# Fitting an Antibody to a Rhodanese-like Domain

Our starting design is an antibody Fv, with heavy (HC) and light (LC) chains, set against a rhodanese-like domain-containing protein from Jeotgalicoccus.

Target: MDININEINTVLGKDGKVVIDVRETEELKETGFIPGAVHYPLSTFNLDELTLDKSKEYYLVCKSGGRSKRVQDHMLLHGYNANNIEGGMSEYHGVRSYF

Starting design: VH: QVQLQQPGAELVKPGASVKLSCKASGYTFIFFSIHWVKQRPGRGLEWIGRIDPGKDTTAYNEKFKSKATLTVDKPSSTAYMALSSLTSADSAVYYCARAEPDELYKFDYWGQGTTLTVSS VL: QAVVTQESALTTSPGETVTLTCRSSTGAVTTSNYANWVQEKPDHLFTGLIGGTSSRAPGVPARFSGSLIGDKAALTITGGQTEDEAIYFCALRYSGVWVFGGGTKLTVL

Structure prediction before any mutation:
Amino acid sequence: MDININEINTVLGKDGKVVIDVRETEELKETGFIPGAVHYPLSTFNLDELTLDKSKEYYLVCKSGGRSKRVQDHMLLHGYNANNIEGGMSEYHGVRSYF
Amino acid sequence: QVQLQQPGAELVKPGASVKLSCKASGYTFIFFSIHWVKQRPGRGLEWIGRIDPGKDTTAYNEKFKSKATLTVDKPSSTAYMALSSLTSADSAVYYCARAEPDELYKFDYWGQGTTLTVSS
Amino acid sequence: QAVVTQESALTTSPGETVTLTCRSSTGAVTTSNYANWVQEKPDHLFTGLIGGTSSRAPGVPARFSGSLIGDKAALTITGGQTEDEAIYFCALRYSGVWVFGGGTKLTVL
């Protein structure tokens, strides 16, 4: 289920839907991030430690979609509803929060 | 948290083969590539190759294609480099390093290196 | 085969800004070379600093920045510190193959 990064408001903040930013913290500091997204950096991403709720829909974001695709594939193999956001932050035109 | 653990030293005879290990921990092994780098005194760093355990692909520096073979064991999160037909020119420190494989190709964490001595 | 060239040595002082450069024998360095900077401290302690030209690795201090300057990749240390004394290698990617520069020894006096 691929959606475009500029359609993120169709899922952001919606009941049962979680947006995950898998970029590293330094990237978020440099470029800002989507308000309301949950941050799980790829460098330490571990499904066993995160204990994510399998009843939810997850929407994965990174810079341009490559890293988030790997996370999507891994989550799907483990029974999660995981969707990759095409375009990533490099194409994002919406509101950003900054540290 | 992220660690790449390598044995400190290996001593082998000319003509033999050796298999160097790099045990990864603290992250999801299939999300990153593992690169192997050779360092000899006065000769800087040489990139040997990389293995992508998520996509099951490898790439090699042409200079090392007949010398090195890269493999992984995903259940143990361990990468291996086999070196064949060893000579004194293979005596070096060998590092494994983790790199983001899709967008930035950023090397971030390095092992402490294995010192390989090829001696008769 | 491409050759990647760096200054062999540079000297700076605490609080000063220093820029290390990384030149490709094949032409101008671009973002398609994904320039990386790696620090080596004594006893073979390697740490990734920058990749993808300008992106800092986890935990790397903000005083380290990467960029392209003219035809070269550059590592700038703004307000250098004594612990920044190290050897700095750049690496450039060419169609999936990496080439390291010879390293720059940075002395901080």
């Amino acid at each position: 289920m691929d959606i475009n990064i500029n359609e993120i408001n169709t899922v952001l903040g919606k009941d049962g839907k979680v947006v995950i930013d898998v970029r590293e913290t330094e990237e978020l500091k440099e470029t800002g991030f989507i308000p309301g997204a949950v941050h799980y950096p790829l460098s330490t991403f571990n499904l066993d430690e995160l204990t994510l709720d399998k009843s939810k829909e997850y929407y994965l974001v990174c810079k341009s979609g490559g890293r988030s695709k790997r996370v999507q594939d891994h989550m799907l193999l483990h029974g999660y509803n995981a969707n990759n956001i095409e375009g990533g932050m490099s194409e994002y035109h919406g509101v950003r929060s900054y540290f | 948290q992220v660690q790449l653990q390598q044995p400190g030293a290996e001593l082998v005879k000319p003509g033999a083969s050796v298999k160097l290990s790099c045990k990864a921990s603290g992250y999801t092994f299939i999300f990153f590539s593992i690169h192997w780098v050779k360092q000899r005194p006065g000769r800087g760093l040489e990139w040997i190759g990389r293995i992508d355990p998520g996509k099951d692909t490898t790439a090699y520096n042409e200079k090392f294609k007949s010398k090195a073979t890269l493999t992984v064991d995903k259940p143990s999160s361990t990468a291996y480099m086999a070196l064949s037909s060893l000579t004194s020119a293979d005596s070096a420190v060998y590092y494994c390093a983790r790199a983001e494989p899709d967008e930035l190709y950023k090397f971030d964490y390095w092992g402490q290196g294995t010192t390989l001595t090829v001696s008769s | 085969q491409a050759v990647v060239t760096q200054e062999s040595a540079l000297t700076t002082s605490p609080g000063e800004t220093v820029t290390l450069t990384c030149r490709s024998s094949t032409g101008a360095v671009t973002t398609s070379n994904y320039a990386n900077w790696v620090q080596e401290k004594p006893d073979h302690l390697f740490t990734g600093l920058i990749g993808g030209t300008s992106s800092r690795a986890p935990g790397v201090p903000a005083r380290f920045s990467g960029s392209l300057i003219g035809d070269k990749a550059a590592l700038t240390i703004t307000g250098g510190q004594t612990e920044d004394e190290a050897i700095y290698f750049c690496a450039l990617r060419y169609s999936g193959v990496w080439v390291f520069g010879g390293g720059t020894k940075l002395t901080v006096l």

Numbering is sequential along each chain, and residues without HC or LC belong to the target. All structures and outcomes here are unverified model predictions.

HC Phe31 lies against Leu42, Phe45, Arg70, Val71 and His74. HC Asp52 and HC Asp102 form salt bridges with Arg70, HC Glu103 forms one with Arg67, and the light chain touches Glu26. Each variant is compared with the incumbent, the best design so far.

## 1. The heavy-chain loops

Problem: What is the expected effect of HC Ile30→Thr + HC Gly54→Trp + HC Glu103→Asp?

Solution: Binding is expected to improve, making this the incumbent. In CDR-H1, HC Thr30 loses contact with His74 but keeps the backbone hydrogen bond to Arg70. In CDR-H2, where glycine only grazed Arg70, HC Trp54 covers Lys69, Arg70 and Asp73, hydrogen-bonding to the last.

In CDR-H3, the shorter HC Asp103 gives up hydrogen bonds to the Ser64–Gly66 backbone but still holds Ser64 and Arg67. Salt bridges also appear from HC Glu100 to Arg67 and LC Arg56 to Glu26. We cannot credit any single mutation.

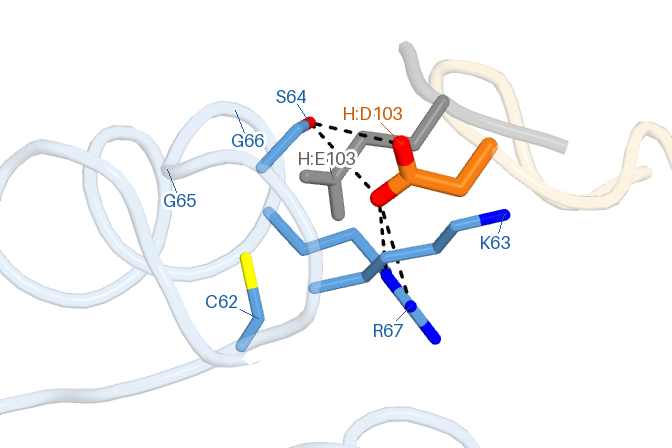
HC Glu103→Asp beside Cys62 through Arg67, with the old side chain gray, the new one orange and the target blue. Throughout, dashed lines are the polar contacts of just the one model drawn; a bond that most other predictions lack is treated as absent in the text.

## 2. HC positions 32, 100 and 104

Problem: How would HC Phe32→Tyr + HC Glu100→Asp + HC Leu104→Asp change engagement?

Solution: Predicted engagement weakens. HC Tyr32 adds a hydrogen bond to the Ser43 backbone, but HC Asp100 loses the Arg67 salt bridge. HC Asp104 pairs with Lys63 while bringing negative charge near Glu27, where leucine had packed. The LC Arg56–Glu26 bridge also disappears. Lost bridges and repulsion may outweigh the gains.

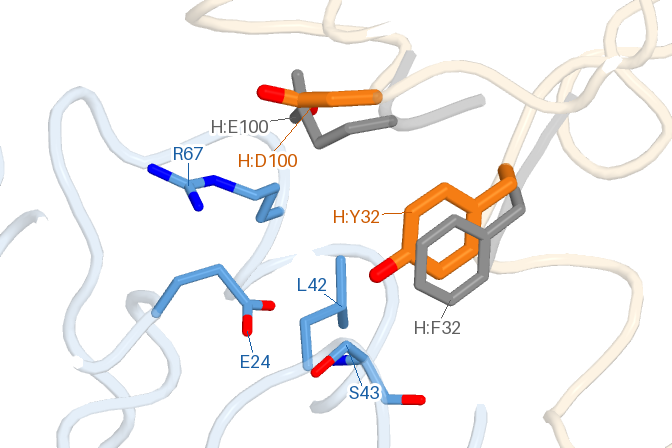
HC Phe32→Tyr + HC Glu100→Asp with Glu24, Leu42, Ser43 and Arg67.

## 3. HC position 32

Problem: What happens if we go with HC Phe32→Val in CDR-H1?

Solution: Predicted binding gets much weaker. The phenyl ring rests on Leu42 and Ser43, whereas valine only brushes Leu42 and Arg70. It is probably too short to cover this surface.

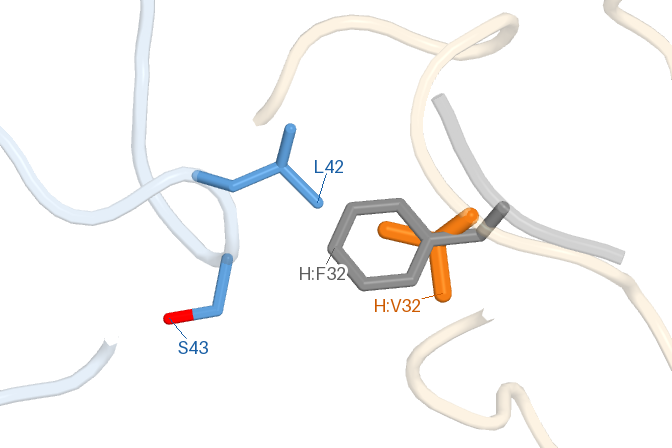
HC Phe32→Val beside Leu42 and Ser43.

## 4. HC position 102

Problem: Does HC Asp102→Lys, in CDR-H3, outperform the incumbent?

Solution: No, it is predicted to underperform badly. Aspartate pairs with Arg70 and hydrogen-bonds to the Arg67 backbone. Lysine loses both and hardly reaches Gly66. A positive charge seems ill suited between these arginines.

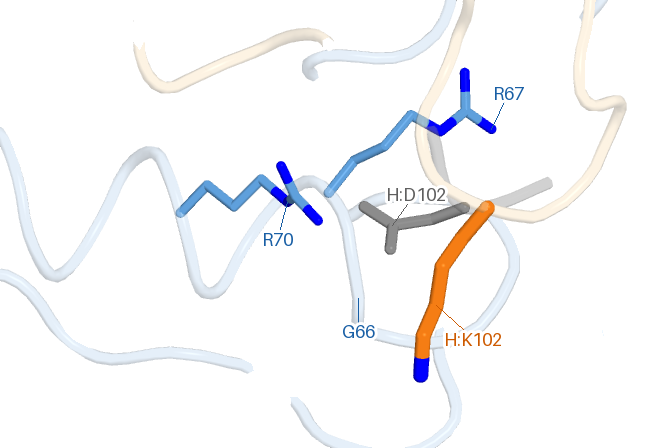
HC Asp102→Lys with Gly66, Arg67 and Arg70.

## 5. HC position 32

Problem: Does HC Phe32→Tyr alone favour or disfavour binding?

Solution: It favours predicted binding and joins the incumbent. The ring stays on Leu42, and packing against Ser43 gives way to a hydrogen bond with its backbone, plausibly the source of the gain. Variant 2's loss therefore probably arose from its CDR-H3 mutations.

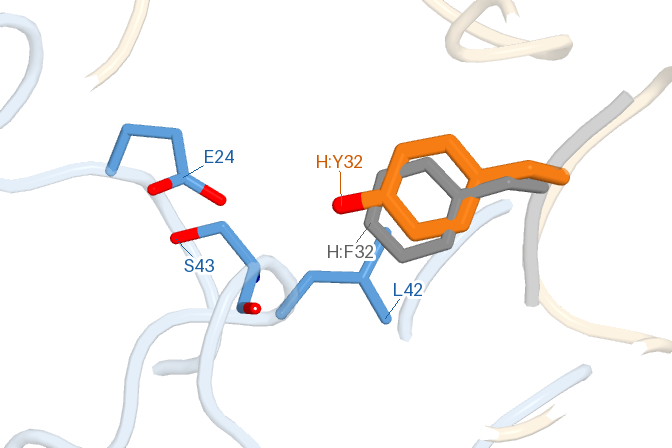
HC Phe32→Tyr with Glu24, Leu42 and Ser43.

## 6. HC position 31

Problem: Would HC Phe31→Asp, in CDR-H1, outcompete the incumbent?

Solution: No, it is predicted to lose heavily. The variant cannot be placed reliably, so its contacts are unknown. Replacing a ring with a charge beside Leu42, Phe45 and Val71 probably sacrifices hydrophobic packing.

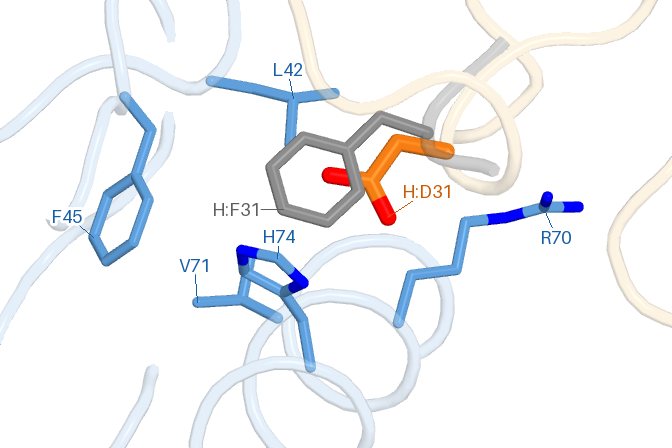
HC Phe31→Asp, overlaid on the earlier pose, with Leu42, Phe45, Arg70, Val71 and His74.

## 7. HC position 31

Problem: What should we expect from HC Phe31→Leu?

Solution: Binding is expected to diminish sharply. Leucine keeps Leu42, Phe45, Arg70 and Val71 but misses His74. Hydrophobicity alone appears insufficient; the ring's reach and flat shape may matter.

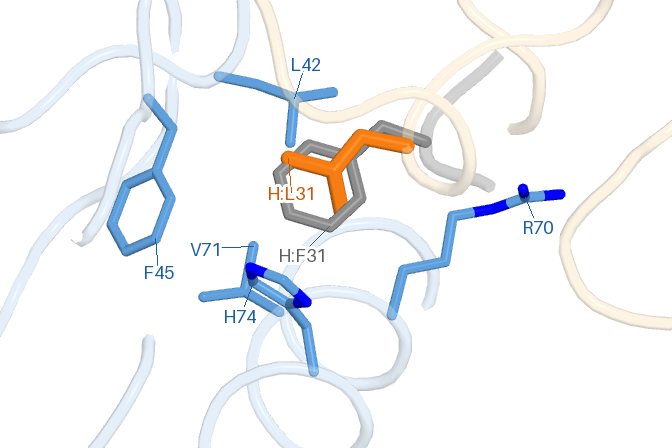
HC Phe31→Leu among Leu42, Phe45, Arg70, Val71 and His74.

## 8. HC position 55

Problem: How would HC Lys55→Leu, in CDR-H2, change engagement?

Solution: Predicted engagement weakens greatly. Lysine places a like charge near Arg70, and leucine removes it while scarcely touching that residue. We might expect relief, so the contacts do not explain the loss.

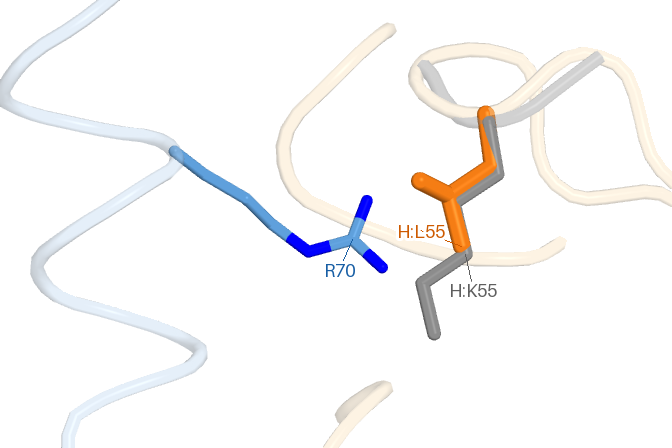
HC Lys55→Leu near Arg70.

## 9. HC position 54

Problem: What happens if we go back with HC Trp54→Gly?

Solution: Predicted binding is roughly unchanged, and tryptophan stays. Packing on Lys69, Arg70 and Asp73 all but vanishes, along with the Asp73 hydrogen bond. These contacts apparently add little, however substantial they look.

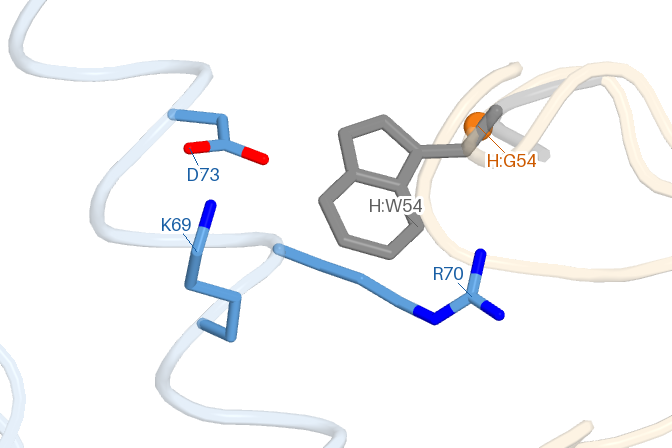
HC Trp54→Gly with Lys69, Arg70 and Asp73.

## 10. HC position 52

Problem: Does HC Asp52→Glu, in CDR-H2, outperform the incumbent?

Solution: No, its predicted binding is far worse. Glutamate keeps the charge but loses the Arg70 salt bridge and finds no stable contact. HC Thr30 also loses its bond to Arg70. The extra methylene probably misplaces the carboxylate.

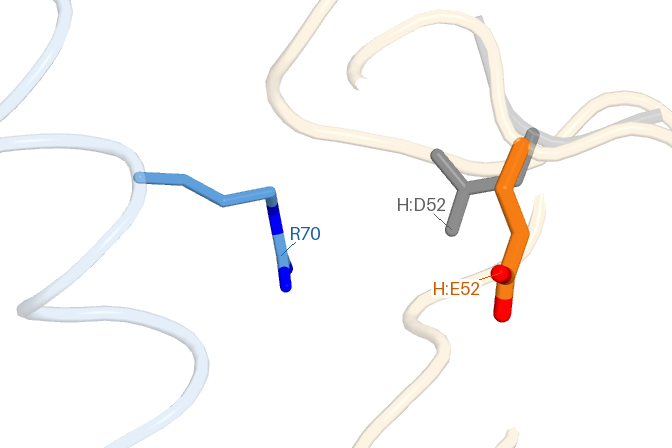
HC Asp52→Glu near Arg70.

## 11. HC positions 31 and 103, LC position 56

Problem: Does HC Phe31→Tyr + HC Asp103→Phe + LC Arg56→Leu favour binding?

Solution: It strongly disfavours predicted binding, and no dependable pose emerges. The variant puts a hydroxyl on the ring that faced the hydrophobic patch and removes the charges paired with Arg67 and Glu26. Any of these could be responsible.

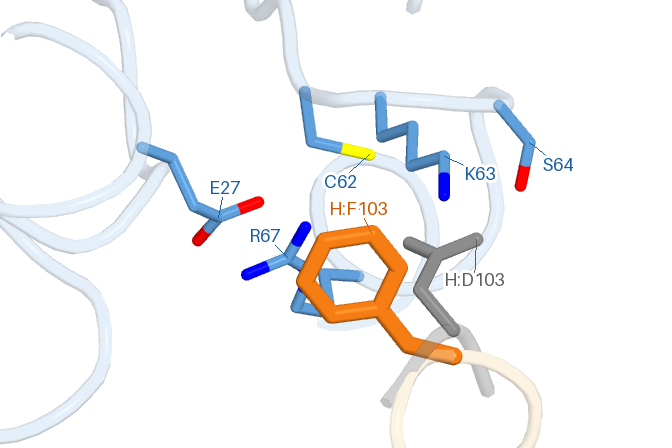
HC Asp103→Phe, overlaid on the earlier pose, with Glu27, Cys62, Lys63, Ser64 and Arg67.

## 12. HC positions 102 and 103, LC position 54

Problem: Would HC Asp102→Thr + HC Asp103→Glu + LC Ser54→Leu outcompete the incumbent?

Solution: Plausibly not; they look evenly matched in prediction, so the incumbent stays. HC Thr102 trades the Arg70 salt bridge for packing and hydrogen-bonds to the Arg67 backbone. HC Glu103 regains the Ser64–Gly66 backbone bonds. LC Leu54, like serine, merely skims Glu30. Gains and losses may cancel.

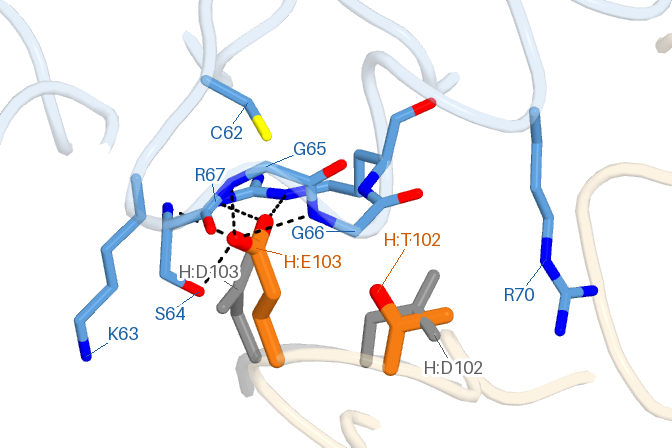
HC Asp102→Thr + HC Asp103→Glu with Cys62 through Arg67 and Arg70.

## 13. HC position 31

Problem: What is the expected effect of HC Phe31→Gln?

Solution: Binding is expected to fall steeply, with no trustworthy placement. A neutral amide is still polar and probably cannot replace the ring against Leu42, Phe45 and Val71.

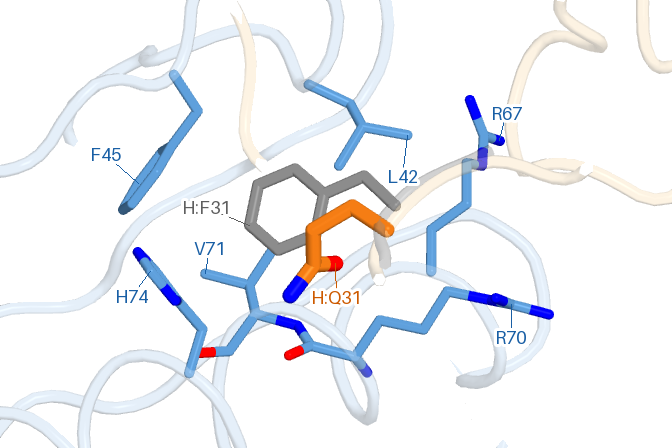
HC Phe31→Gln, overlaid on the earlier pose, with Leu42, Phe45, Arg67, Arg70, Val71 and His74.

## 14. LC position 55

Problem: How would LC Ser55→Asn, in CDR-L2, change engagement?

Solution: Predicted engagement strengthens, and this becomes the incumbent. Serine has no lasting target contact, while asparagine just reaches Glu26 and Glu27. An amide may suit this acidic edge, but such faint contact hardly explains the gain.

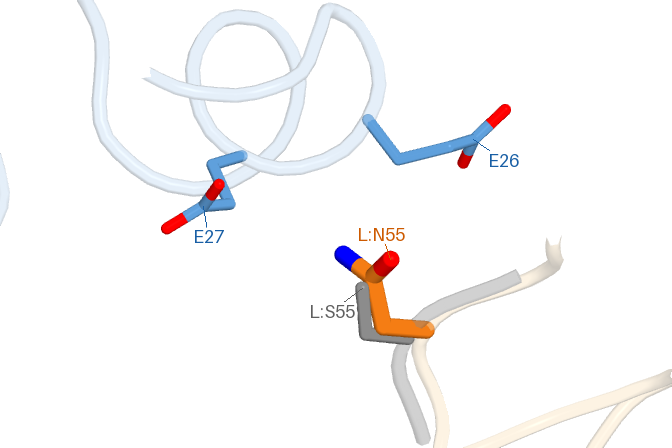
LC Ser55→Asn near Glu26 and Glu27.

## 15. LC position 54

Problem: What happens if we go with LC Ser54→Thr, also in CDR-L2?

Solution: Predicted binding stays about the same, so serine remains. Threonine turns a glancing contact with Glu30 into a hydrogen bond. Such a peripheral bond may simply replace one to water.

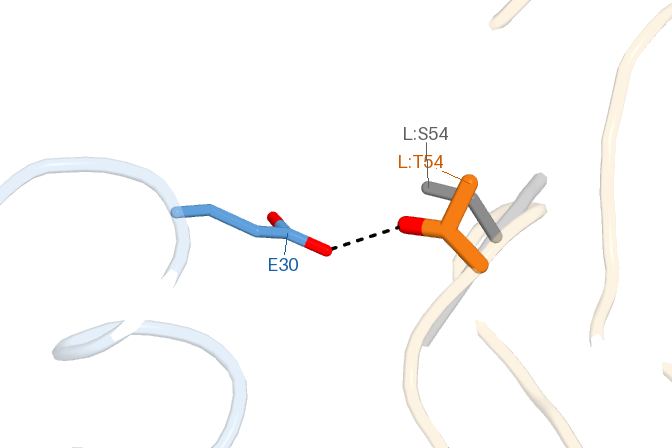
LC Ser54→Thr beside Glu30.

## 16. HC position 104

Problem: Does HC Leu104→Tyr, in CDR-H3, outperform the incumbent?

Solution: No, it is predicted to underperform. Tyrosine keeps the packing on Glu27 and adds a hydrogen bond to it, but HC Asp102 loses its bond to the Arg67 backbone. The larger ring may disturb the loop.

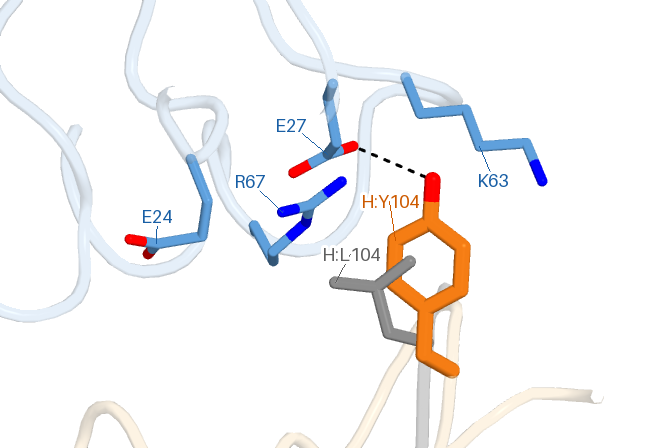
HC Leu104→Tyr with Glu24, Glu27, Lys63 and Arg67.

## 17. HC positions 32 and 106, LC position 56

Problem: Does HC Tyr32→Trp + HC Lys106→Arg + LC Arg56→Asn favour binding?

Solution: It disfavours predicted binding. HC Trp32 lies on Leu42 and Ser43 but lacks the hydrogen bond to the Ser43 backbone. LC Asn56 loses the Glu26 salt bridge, and HC Arg106, like lysine, barely meets Glu24. Either lost bond could matter.

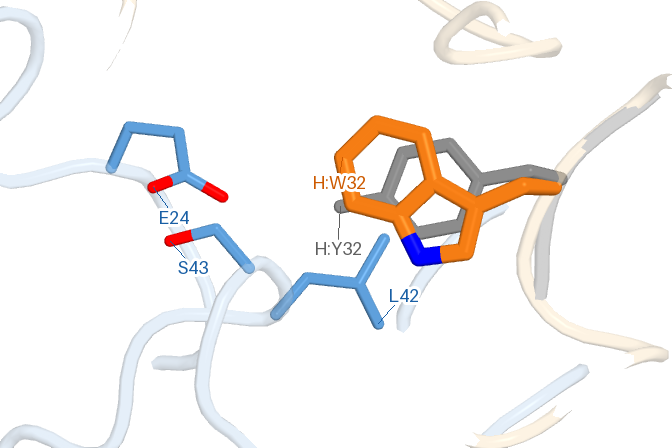
HC Tyr32→Trp with Glu24, Leu42 and Ser43.

## What this target wants

The best design is variant 14, carrying HC Ile30→Thr + HC Phe32→Tyr + HC Gly54→Trp + HC Glu103→Asp + LC Ser55→Asn. It is predicted to bind far better than the start, with a confidently modelled interface.

Final design: VH: QVQLQQPGAELVKPGASVKLSCKASGYTFTFYSIHWVKQRPGRGLEWIGRIDPWKDTTAYNEKFKSKATLTVDKPSSTAYMALSSLTSADSAVYYCARAEPDDLYKFDYWGQGTTLTVSS VL: QAVVTQESALTTSPGETVTLTCRSSTGAVTTSNYANWVQEKPDHLFTGLIGGTSNRAPGVPARFSGSLIGDKAALTITGGQTEDEAIYFCALRYSGVWVFGGGTKLTVL

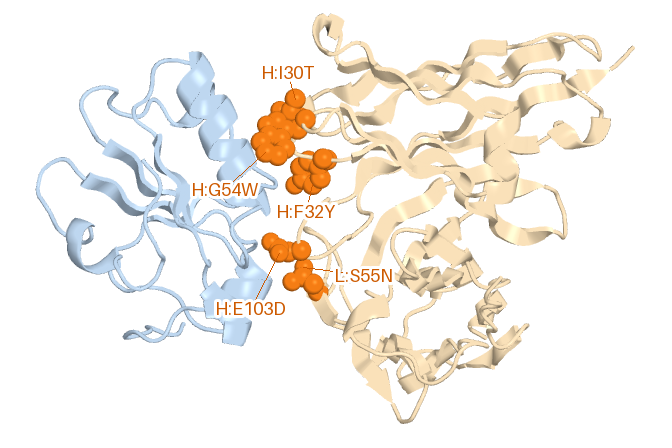
The final complex, with the target pale blue, the binder pale orange and side chains that differ from the start as orange spheres.

The predictions favour aromatic rings in CDR-H1: HC Phe31 on the patch around Leu42, Phe45, Val71 and His74, and HC Tyr32 bonding to the Ser43 backbone. They also favour well-placed acids, with HC Asp52 and HC Asp102 facing Arg70, and HC Glu100 and an acid at HC 103 facing Arg67. Threonine at HC 102 is tolerated in one combination.

Near Glu26 and Glu27, the preferred set is HC Leu104, LC Asn55 and LC Arg56, though the arginine is never tested alone. HC Lys55 is worth keeping for reasons that remain unclear, while HC 54 and LC 54 appear permissive.

The predictions argue against smaller or polar replacements at HC 31, shrinking HC 32, lengthening HC Asp52, positive charge at HC 102 and a bulky ring at HC 104.